Engineer: The site we want to bind features a tryptophan on a helix. The target is a carrier domain-containing protein from Streptomyces, possibly just one domain of it, and the binder is a nanobody.

Target sequence: MDTPQAAHDRDIAWRIGRQVRSLLAVPDALTDDELAWADLFDHGLTSKEALVLVAWLKDEFGVNVQPRVVWGDPYVAALTELVASGGNGR

Starting nanobody: QVQLVESGGGLVQAGDSLRVSCAGSGFAFGPTPIGWFRQAPGKEREFVASIVSEVLTIYADSVRGRFTISRDNAESMMYLQMNSLKPEDTAVYYCAAIVRTPVSRGAGGRTLYWGQGTQVTVSS

The predicted pose of the binder on its target:
């Protein structure tokens, strides 16, 4: 059973994964767990999608990150950790 | 530099328990997403379990309830406790980490690193 914090972080991961699927060409057979660890450049991440993700992360989670941080963190798992830690990329 | 070294694999019988370990070095362990994958002969590598944040653990459906992932940030160790093992769990188990490194030609990105793997064999 998830603690309240674990449930919160799981929701973050799920929401980021869903947004990534809407922006990129992710195979349907790839599970959410597998996607979290996939290199998003292999699935079509470009500078355009990185800018969309930055704007979306700010709107969705209040996280203010630079586009180069998204470009440098091309994993749903890494973006989830970033959001869960407050978004500073520290 | 960045290294991930698995240990603890072996030959066990169905129903047995086994704990595999991963030692990480050359990076800040605590803030790094870490996990276990496995690869059976002739199959693609598959996700087993991960720790994505301080509190979020994720398990593949095939191992949920039987396997427990944990980590000790002070010792830079990750563990996978495997209970009620089945022959289908036979695989090389790999430690994985998404590490922020300063060496990237891009500005300060994260890179996925893999260990060399440890063999787990479950006989029927």
């Amino acid at each position: 059973m998830d603690t309240p914090q674990a449930a919160h972080d799981r929701d973050i991961a799920w929401r980021i994964g869903r947004q990534v699927r809407s922006l990129l060409a992710v195979p349907d057979a790839l599970t959410d767990d597998e996607l979290a660890w996939a290199d998003l450049f292999d699935h079509g991440l470009t500078s355009k999608e990185a800018l969309v993700l930055v704007a979306w992360l700010k709107d969705e989670f209040g996280v203010n990150v630079q586009p180069r941080v998204v470009w440098g963190d091309p994993y749903v798992a890494a973006l989830t950790e970033l959001v869960a830690s407050g978004g500073n990329g520290r | 530099q960045v290294q991930l070294v698995e240990s603890g694999g072996g030959l066990v019988q169905a129903g047995d328990s086994l704990r595999v370990s991963c030692a990480g070095s050359g990076f800040a362990f605590g803030p790094t997403p870490i996990g276990w994958f496995r690869q059976a002969p002739g199959k693609e590598r598959e996700f087993v379990a991960s720790i994505v944040s301080e509190v979020l653990t994720i398990y593949a459906d095939s191992v949920r309830g039987r396997f427990t992932i944990s980590r000790d940030n002070a010792e830079s160790m990750m563990y996978l406790q495997m209970n009620s093992l089945k022959p289908e769990d036979t695989a090389v188990y790999y430690c994985a980490a998404i590490v922020r490194t300063p060496v990237s030609r891009g500005a300060g990105g994260r890179t996925l690193y893999w260990g060399q793997g440890t063999q787990v064999t479950v006989s029927s």

What surrounds that tryptophan?

Analyst: It is target Trp37, in a largely helical site with charged residues and a loop bearing Asp73 and Tyr75. Numbering is sequential along each chain. All structures and outcomes here are computed, so experiments might tell a different story.

Engineer: Call the best design so far the template, and compare each variant with it. Binder Thr57, in CDR2, hydrogen-bonds through its backbone to target Arg10. What does Thr57Lys do?

Analyst: Predicted binding is about the same, so the template stays. Lysine keeps the bond, which plausibly depends little on the side chain.

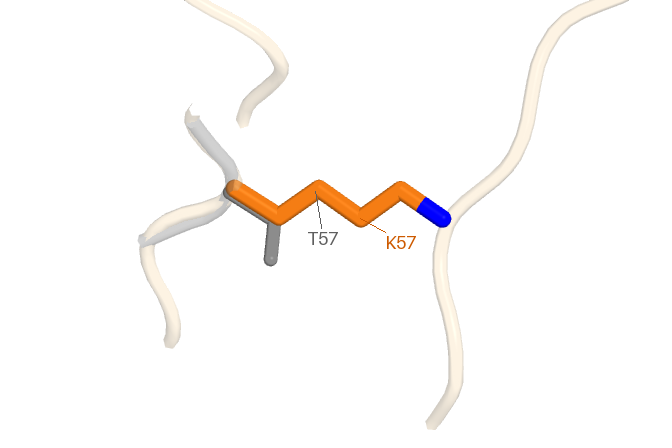
Thr57Lys, with no target residue near enough to draw; close-ups show old side chains in gray, new ones in orange and target residues in blue. Each close-up shows one of several predicted models, with close polar atoms joined by dashes; a bond that most other predictions lack is treated as absent in the text.

Engineer: Its neighbor Leu56 rests against target Asp9 and Arg10. What about Leu56Pro?

Analyst: Predicted affinity decreases sharply, and the model cannot place the binder with confidence. Proline restricts the backbone and lacks leucine's reach, either of which could unsettle this contact.

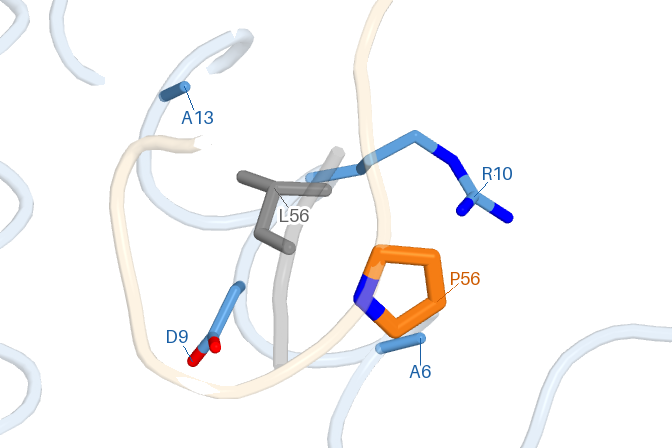
Leu56Pro beside target Ala6, Asp9, Arg10 and Ala13.

Engineer: In CDR3, Arg100 forms a salt bridge with target Asp73. Leu112 lies against target Trp37 and Tyr75, with a backbone hydrogen bond to the latter. Suppose we combine Arg100Tyr and Leu112Phe?

Analyst: That variant is far less likely to bind, by the model, and has no reliable pose. Tyrosine cannot supply the positive charge, and phenylalanine may crowd the target's rings, but the two effects cannot be separated.

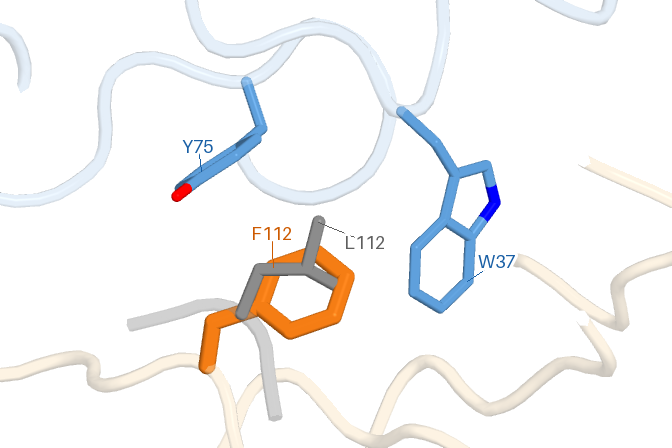
Leu112Phe with target Trp37 and Tyr75.

Engineer: Binder Ala96, at the base of CDR3, touches target Trp37. How does Ala96Leu fare?

Analyst: It is expected to hurt, and the binder's placement becomes uncertain. The space beside the tryptophan may suit a methyl group and little more.

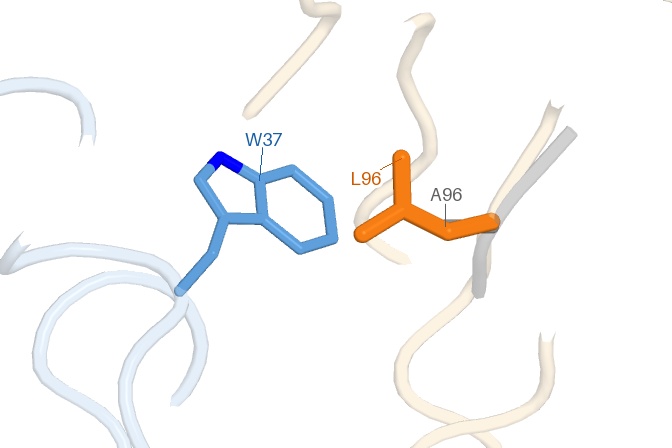
Ala96Leu next to target Trp37.

Engineer: In CDR2, Val52 contacts target Ala77 and Thr80, while Val55 contacts target Gln5 and Ala6. What happens with Val52Tyr plus Val55Met?

Analyst: Predicted binding is much weaker, with no dependable arrangement of the complex. Both replacements are larger and might not fit against these helices, though either alone could be responsible.

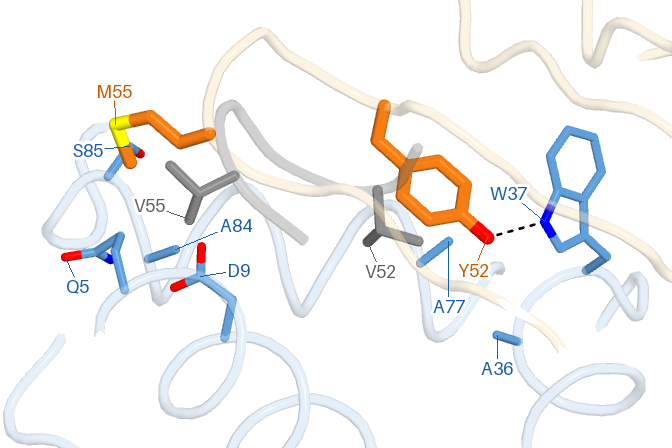
Val52Tyr and Val55Met with target Gln5, Asp9, Ala36, Trp37, Ala77, Ala84 and Ser85.

Engineer: What does Arg100Ser do by itself, at the position that pairs with target Asp73?

Analyst: It is expected to reduce affinity, and no trustworthy pose emerges. Serine and tyrosine both give up the salt bridge, so the long, positive side chain probably matters.

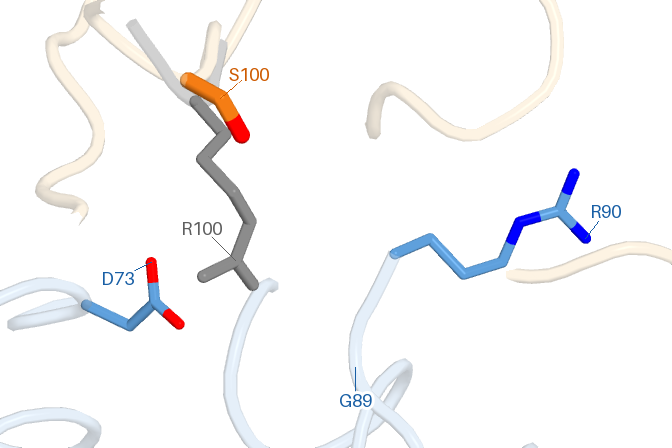
Arg100Ser with target Asp73, Gly89 and Arg90.

Engineer: And Ala96Ser, where the alanine meets target Trp37?

Analyst: Predicted affinity falls steeply, further than with leucine, and the pose is again unresolved. Serine adds only a hydroxyl, which may lack a hydrogen-bond partner there. Together, the variants suggest this position needs to be both small and nonpolar.

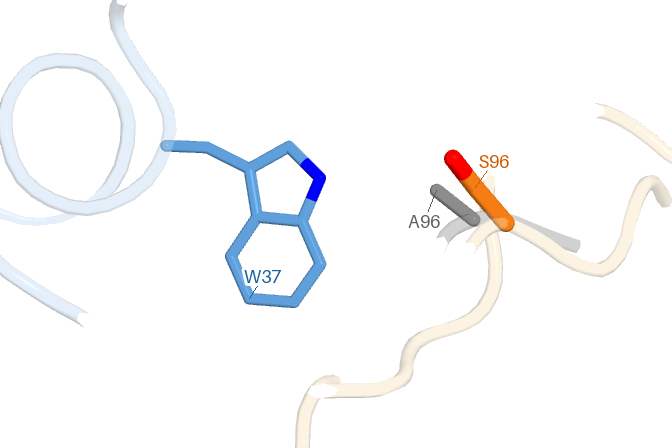
Ala96Ser next to target Trp37.

Engineer: Binder Ser53 hydrogen-bonds to target Asp9. Binder Arg110 makes a backbone-to-backbone bond with target Gly72, lies against Asp73 and Ala78, and forms a salt bridge with Asp73. How about Ser53His with Arg110Gln?

Analyst: The pair is expected to hurt badly, and the model settles on no clear binding mode. Histidine may be too bulky, and glutamine removes a charge facing an acidic patch. Neither is isolated here.

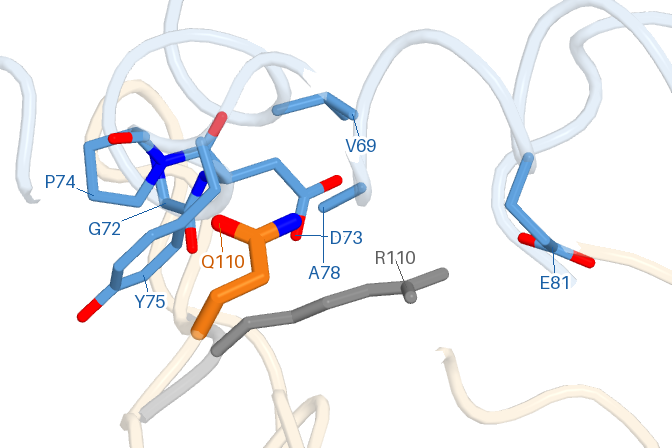
Arg110Gln laid onto the template's pose, with target Val69, Gly72, Asp73, Pro74, Tyr75, Ala78 and Glu81.

Engineer: What about Ser53Thr alone, at that same hydrogen bond to target Asp9?

Analyst: Predicted binding is much stronger, and this variant becomes the template. Threonine keeps the bond and also nestles against target Asp9, Thr80 and Ala84. Its extra methyl probably fills a small gap while the hydroxyl goes on serving the aspartate.

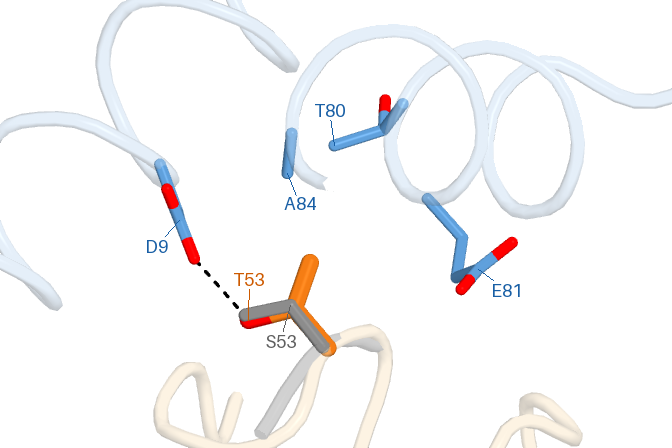
Ser53Thr among target Asp9, Thr80, Glu81 and Ala84.

Engineer: Binder Leu56 lies on target Asp9 and Arg10. In CDR3, Arg105 has a salt bridge to target Asp39 and leans on Phe41. What comes of Leu56Ile and Arg105Lys together?

Analyst: By the model, binding is far less likely, and there is no convincing pose. Isoleucine branches closer to the backbone, and lysine keeps the charge but loses arginine's flat guanidinium group. Shape may matter at either position, although proline's result also points to a preference for leucine.

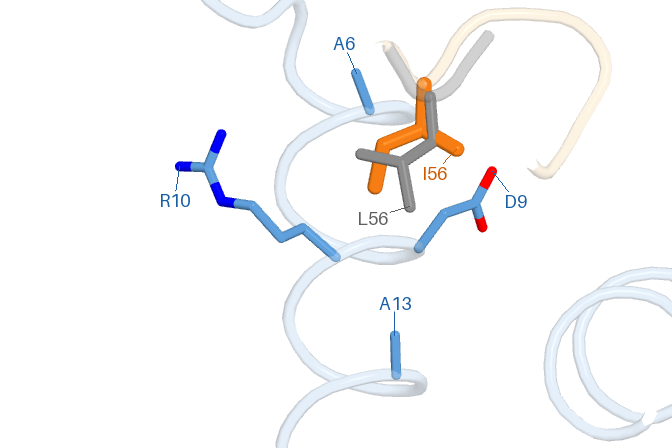
Leu56Ile beside target Ala6, Asp9, Arg10 and Ala13.

Engineer: Ala107, in CDR3, only grazes target Arg68. What does Ala107Leu bring?

Analyst: It is expected to enhance affinity, so it joins the template. Leucine itself still makes only slight contact with Arg68. Elsewhere, binder Arg110 gains a backbone hydrogen bond to target Asp73, and binder Leu112 recovers its bond to target Tyr75. The benefit may be indirect, through how the loop sits.

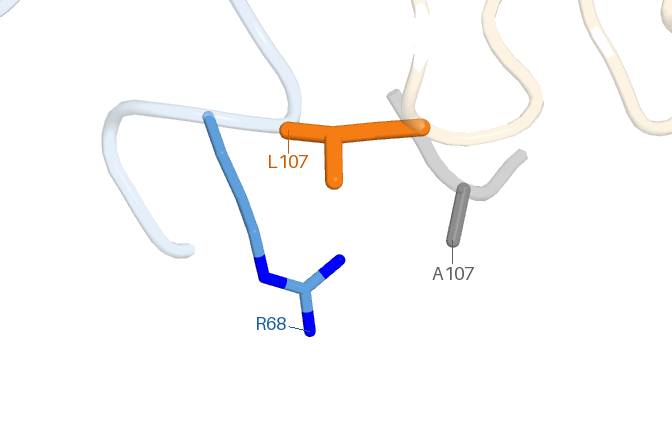
Ala107Leu near target Arg68.

Engineer: Ile34, in CDR1, just brushes target Trp37. Binder Thr53 bonds to target Asp9 and touches Thr80 and Ala84. What of Ile34Phe with Thr53Tyr?

Analyst: Predicted affinity decreases greatly, and the binder finds no well-defined position. A ring probably overfills the space that suits threonine, consistent with the histidine variant. Both rings came with a second substitution, however, and here phenylalanine could be disturbing the nanobody's core.

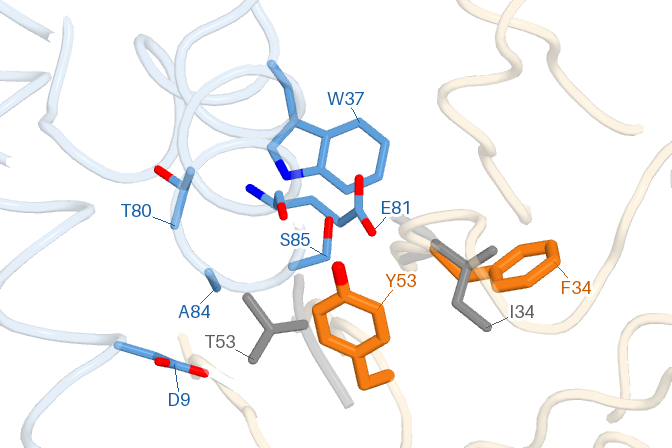
Thr53Tyr and Ile34Phe laid onto the template's pose, with target Asp9, Trp37, Thr80, Glu81, Ala84 and Ser85.

Engineer: Binder Ile58 is in marginal contact with target Arg10 and Asp33, and binder Ile98 sits against target Trp37 and Tyr75. How do Ile58Asn and Ile98Leu do?

Analyst: Together they are expected to help, and both are carried forward. Asn58 hydrogen-bonds to target Arg10, while Leu98 keeps both aromatic contacts. Some contacts disappear: binder Pro33 with target Ala77, binder Ala96 with target Trp37, and binder Arg110's salt bridge with target Asp73. An amide suits arginine and leucine may fit the rings better, but neither can take sole credit.

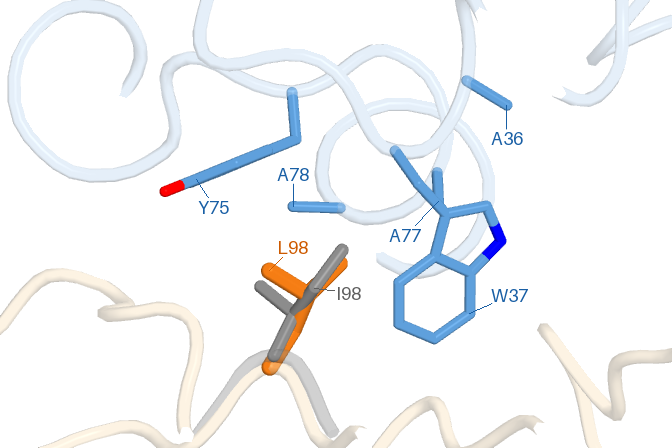
Ile98Leu with target Ala36, Trp37, Tyr75, Ala77 and Ala78.

Engineer: Pro33, in CDR1, touches target Trp37 and Glu81, and binder Leu98 touches target Trp37 and Tyr75. What if we make Pro33Ile and Leu98Lys?

Analyst: Predicted binding is far weaker. Both new residues contact target Trp37 and Tyr75, and Lys98 bonds to the tryptophan's backbone, but the binder shifts. Despite new contacts elsewhere, binder Phe47 leaves target Trp37, binder Val52 leaves target Thr80, and binder Thr53 loses its bond to target Asp9. A charge in this aromatic patch could be the cause.

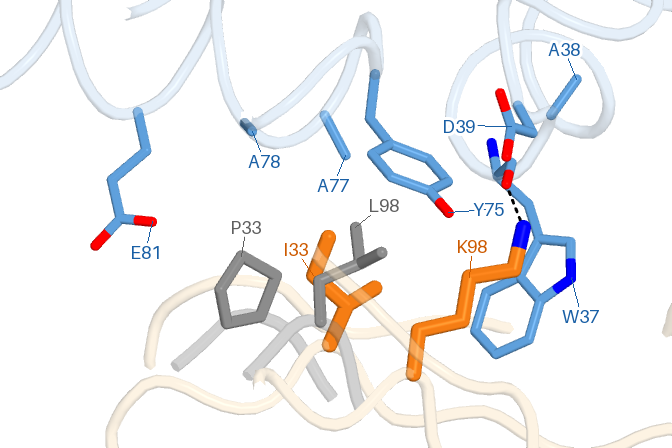
Leu98Lys and Pro33Ile with target Trp37, Ala38, Asp39, Tyr75, Ala77, Ala78 and Glu81.

Engineer: Now pair Pro33Ile with Val52Ile. The proline meets target Trp37 and Glu81, and the valine meets target Ala77 and Thr80. What changes?

Analyst: Predicted affinity holds roughly steady, so the template is unchanged. Ile33 adds target Ala77 and Ala78 to proline's contacts, and Ile52 keeps valine's. Binder Ala96 returns to target Trp37, while binder Arg110 leaves target Ala78. Modest nonpolar growth seems tolerated, which makes lysine the likelier problem in the previous variant.

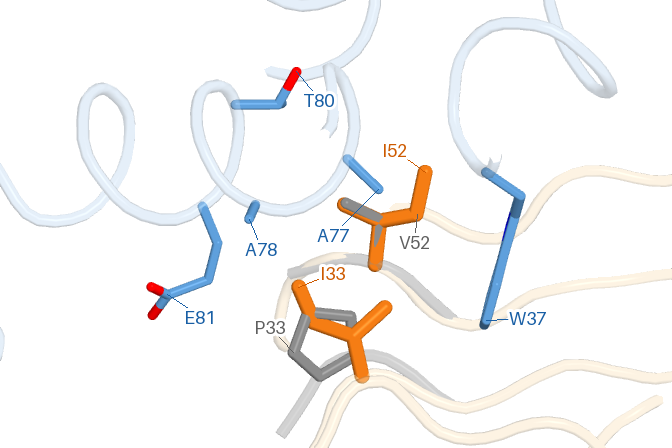
Pro33Ile and Val52Ile with target Trp37, Ala77, Ala78, Thr80 and Glu81.

Engineer: And Pro33Arg, at that contact with target Trp37 and Glu81?

Analyst: It is expected to reduce affinity severely, leaving the pose in doubt. Although the glutamate offers an opposite charge, arginine is probably too long and polar for a spot that accepts proline or isoleucine.

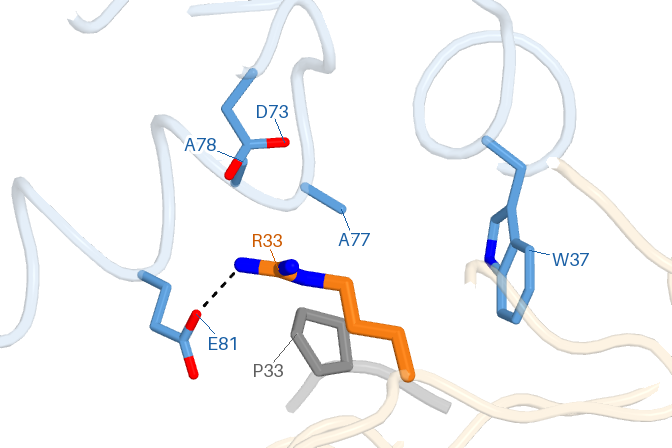
Pro33Arg with target Trp37, Asp73, Ala77, Ala78 and Glu81.

Engineer: Which design comes out best overall?

Analyst: The template carrying Ser53Thr, Ile58Asn, Ile98Leu and Ala107Leu. Its predicted binding is much stronger than the starting nanobody's, and its interface is modelled with confidence.

Final sequence: QVQLVESGGGLVQAGDSLRVSCAGSGFAFGPTPIGWFRQAPGKEREFVASIVTEVLTNYADSVRGRFTISRDNAESMMYLQMNSLKPEDTAVYYCAALVRTPVSRGLGGRTLYWGQGTQVTVSS

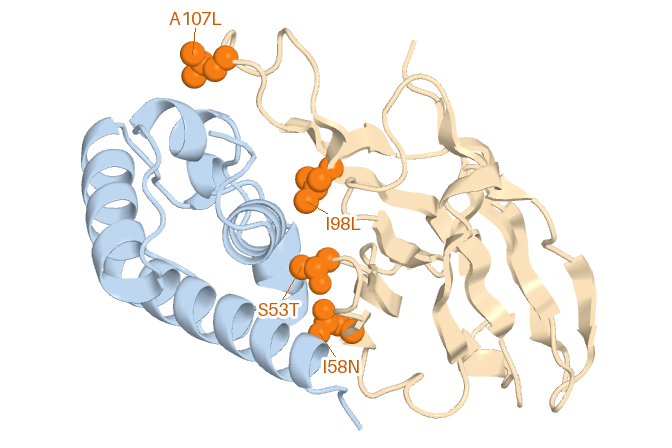
The final complex, with the target in pale blue, the binder in pale orange and side chains that differ from the start as orange spheres.

Engineer: So what does this target want from a binder?

Analyst: The predictions favor a mostly nonpolar cradle for target Trp37, formed by binder Pro33, Phe37, Phe47, Ser50, Leu98 and Leu112, with a small Ala96 nearby.

Along CDR2, they favor compact nonpolar residues at 52 and 55, leucine at 56, and threonine at 53 for target Asp9. Target Arg10 takes hydrogen bonds from binder Asn58 and the backbone at 57.

In CDR3, they favor leucine at 107 and arginines facing the acids: binder Arg100, Arg105 and Arg110 pair with target Asp73, Asp39 and Glu81, respectively, though only Arg100 was changed alone.

They argue against charge or added polarity beside the tryptophan, extra bulk at 96, proline at 56 and giving up those arginines. Rings at 52 or 53 also look unfavorable, though that evidence comes only from paired substitutions.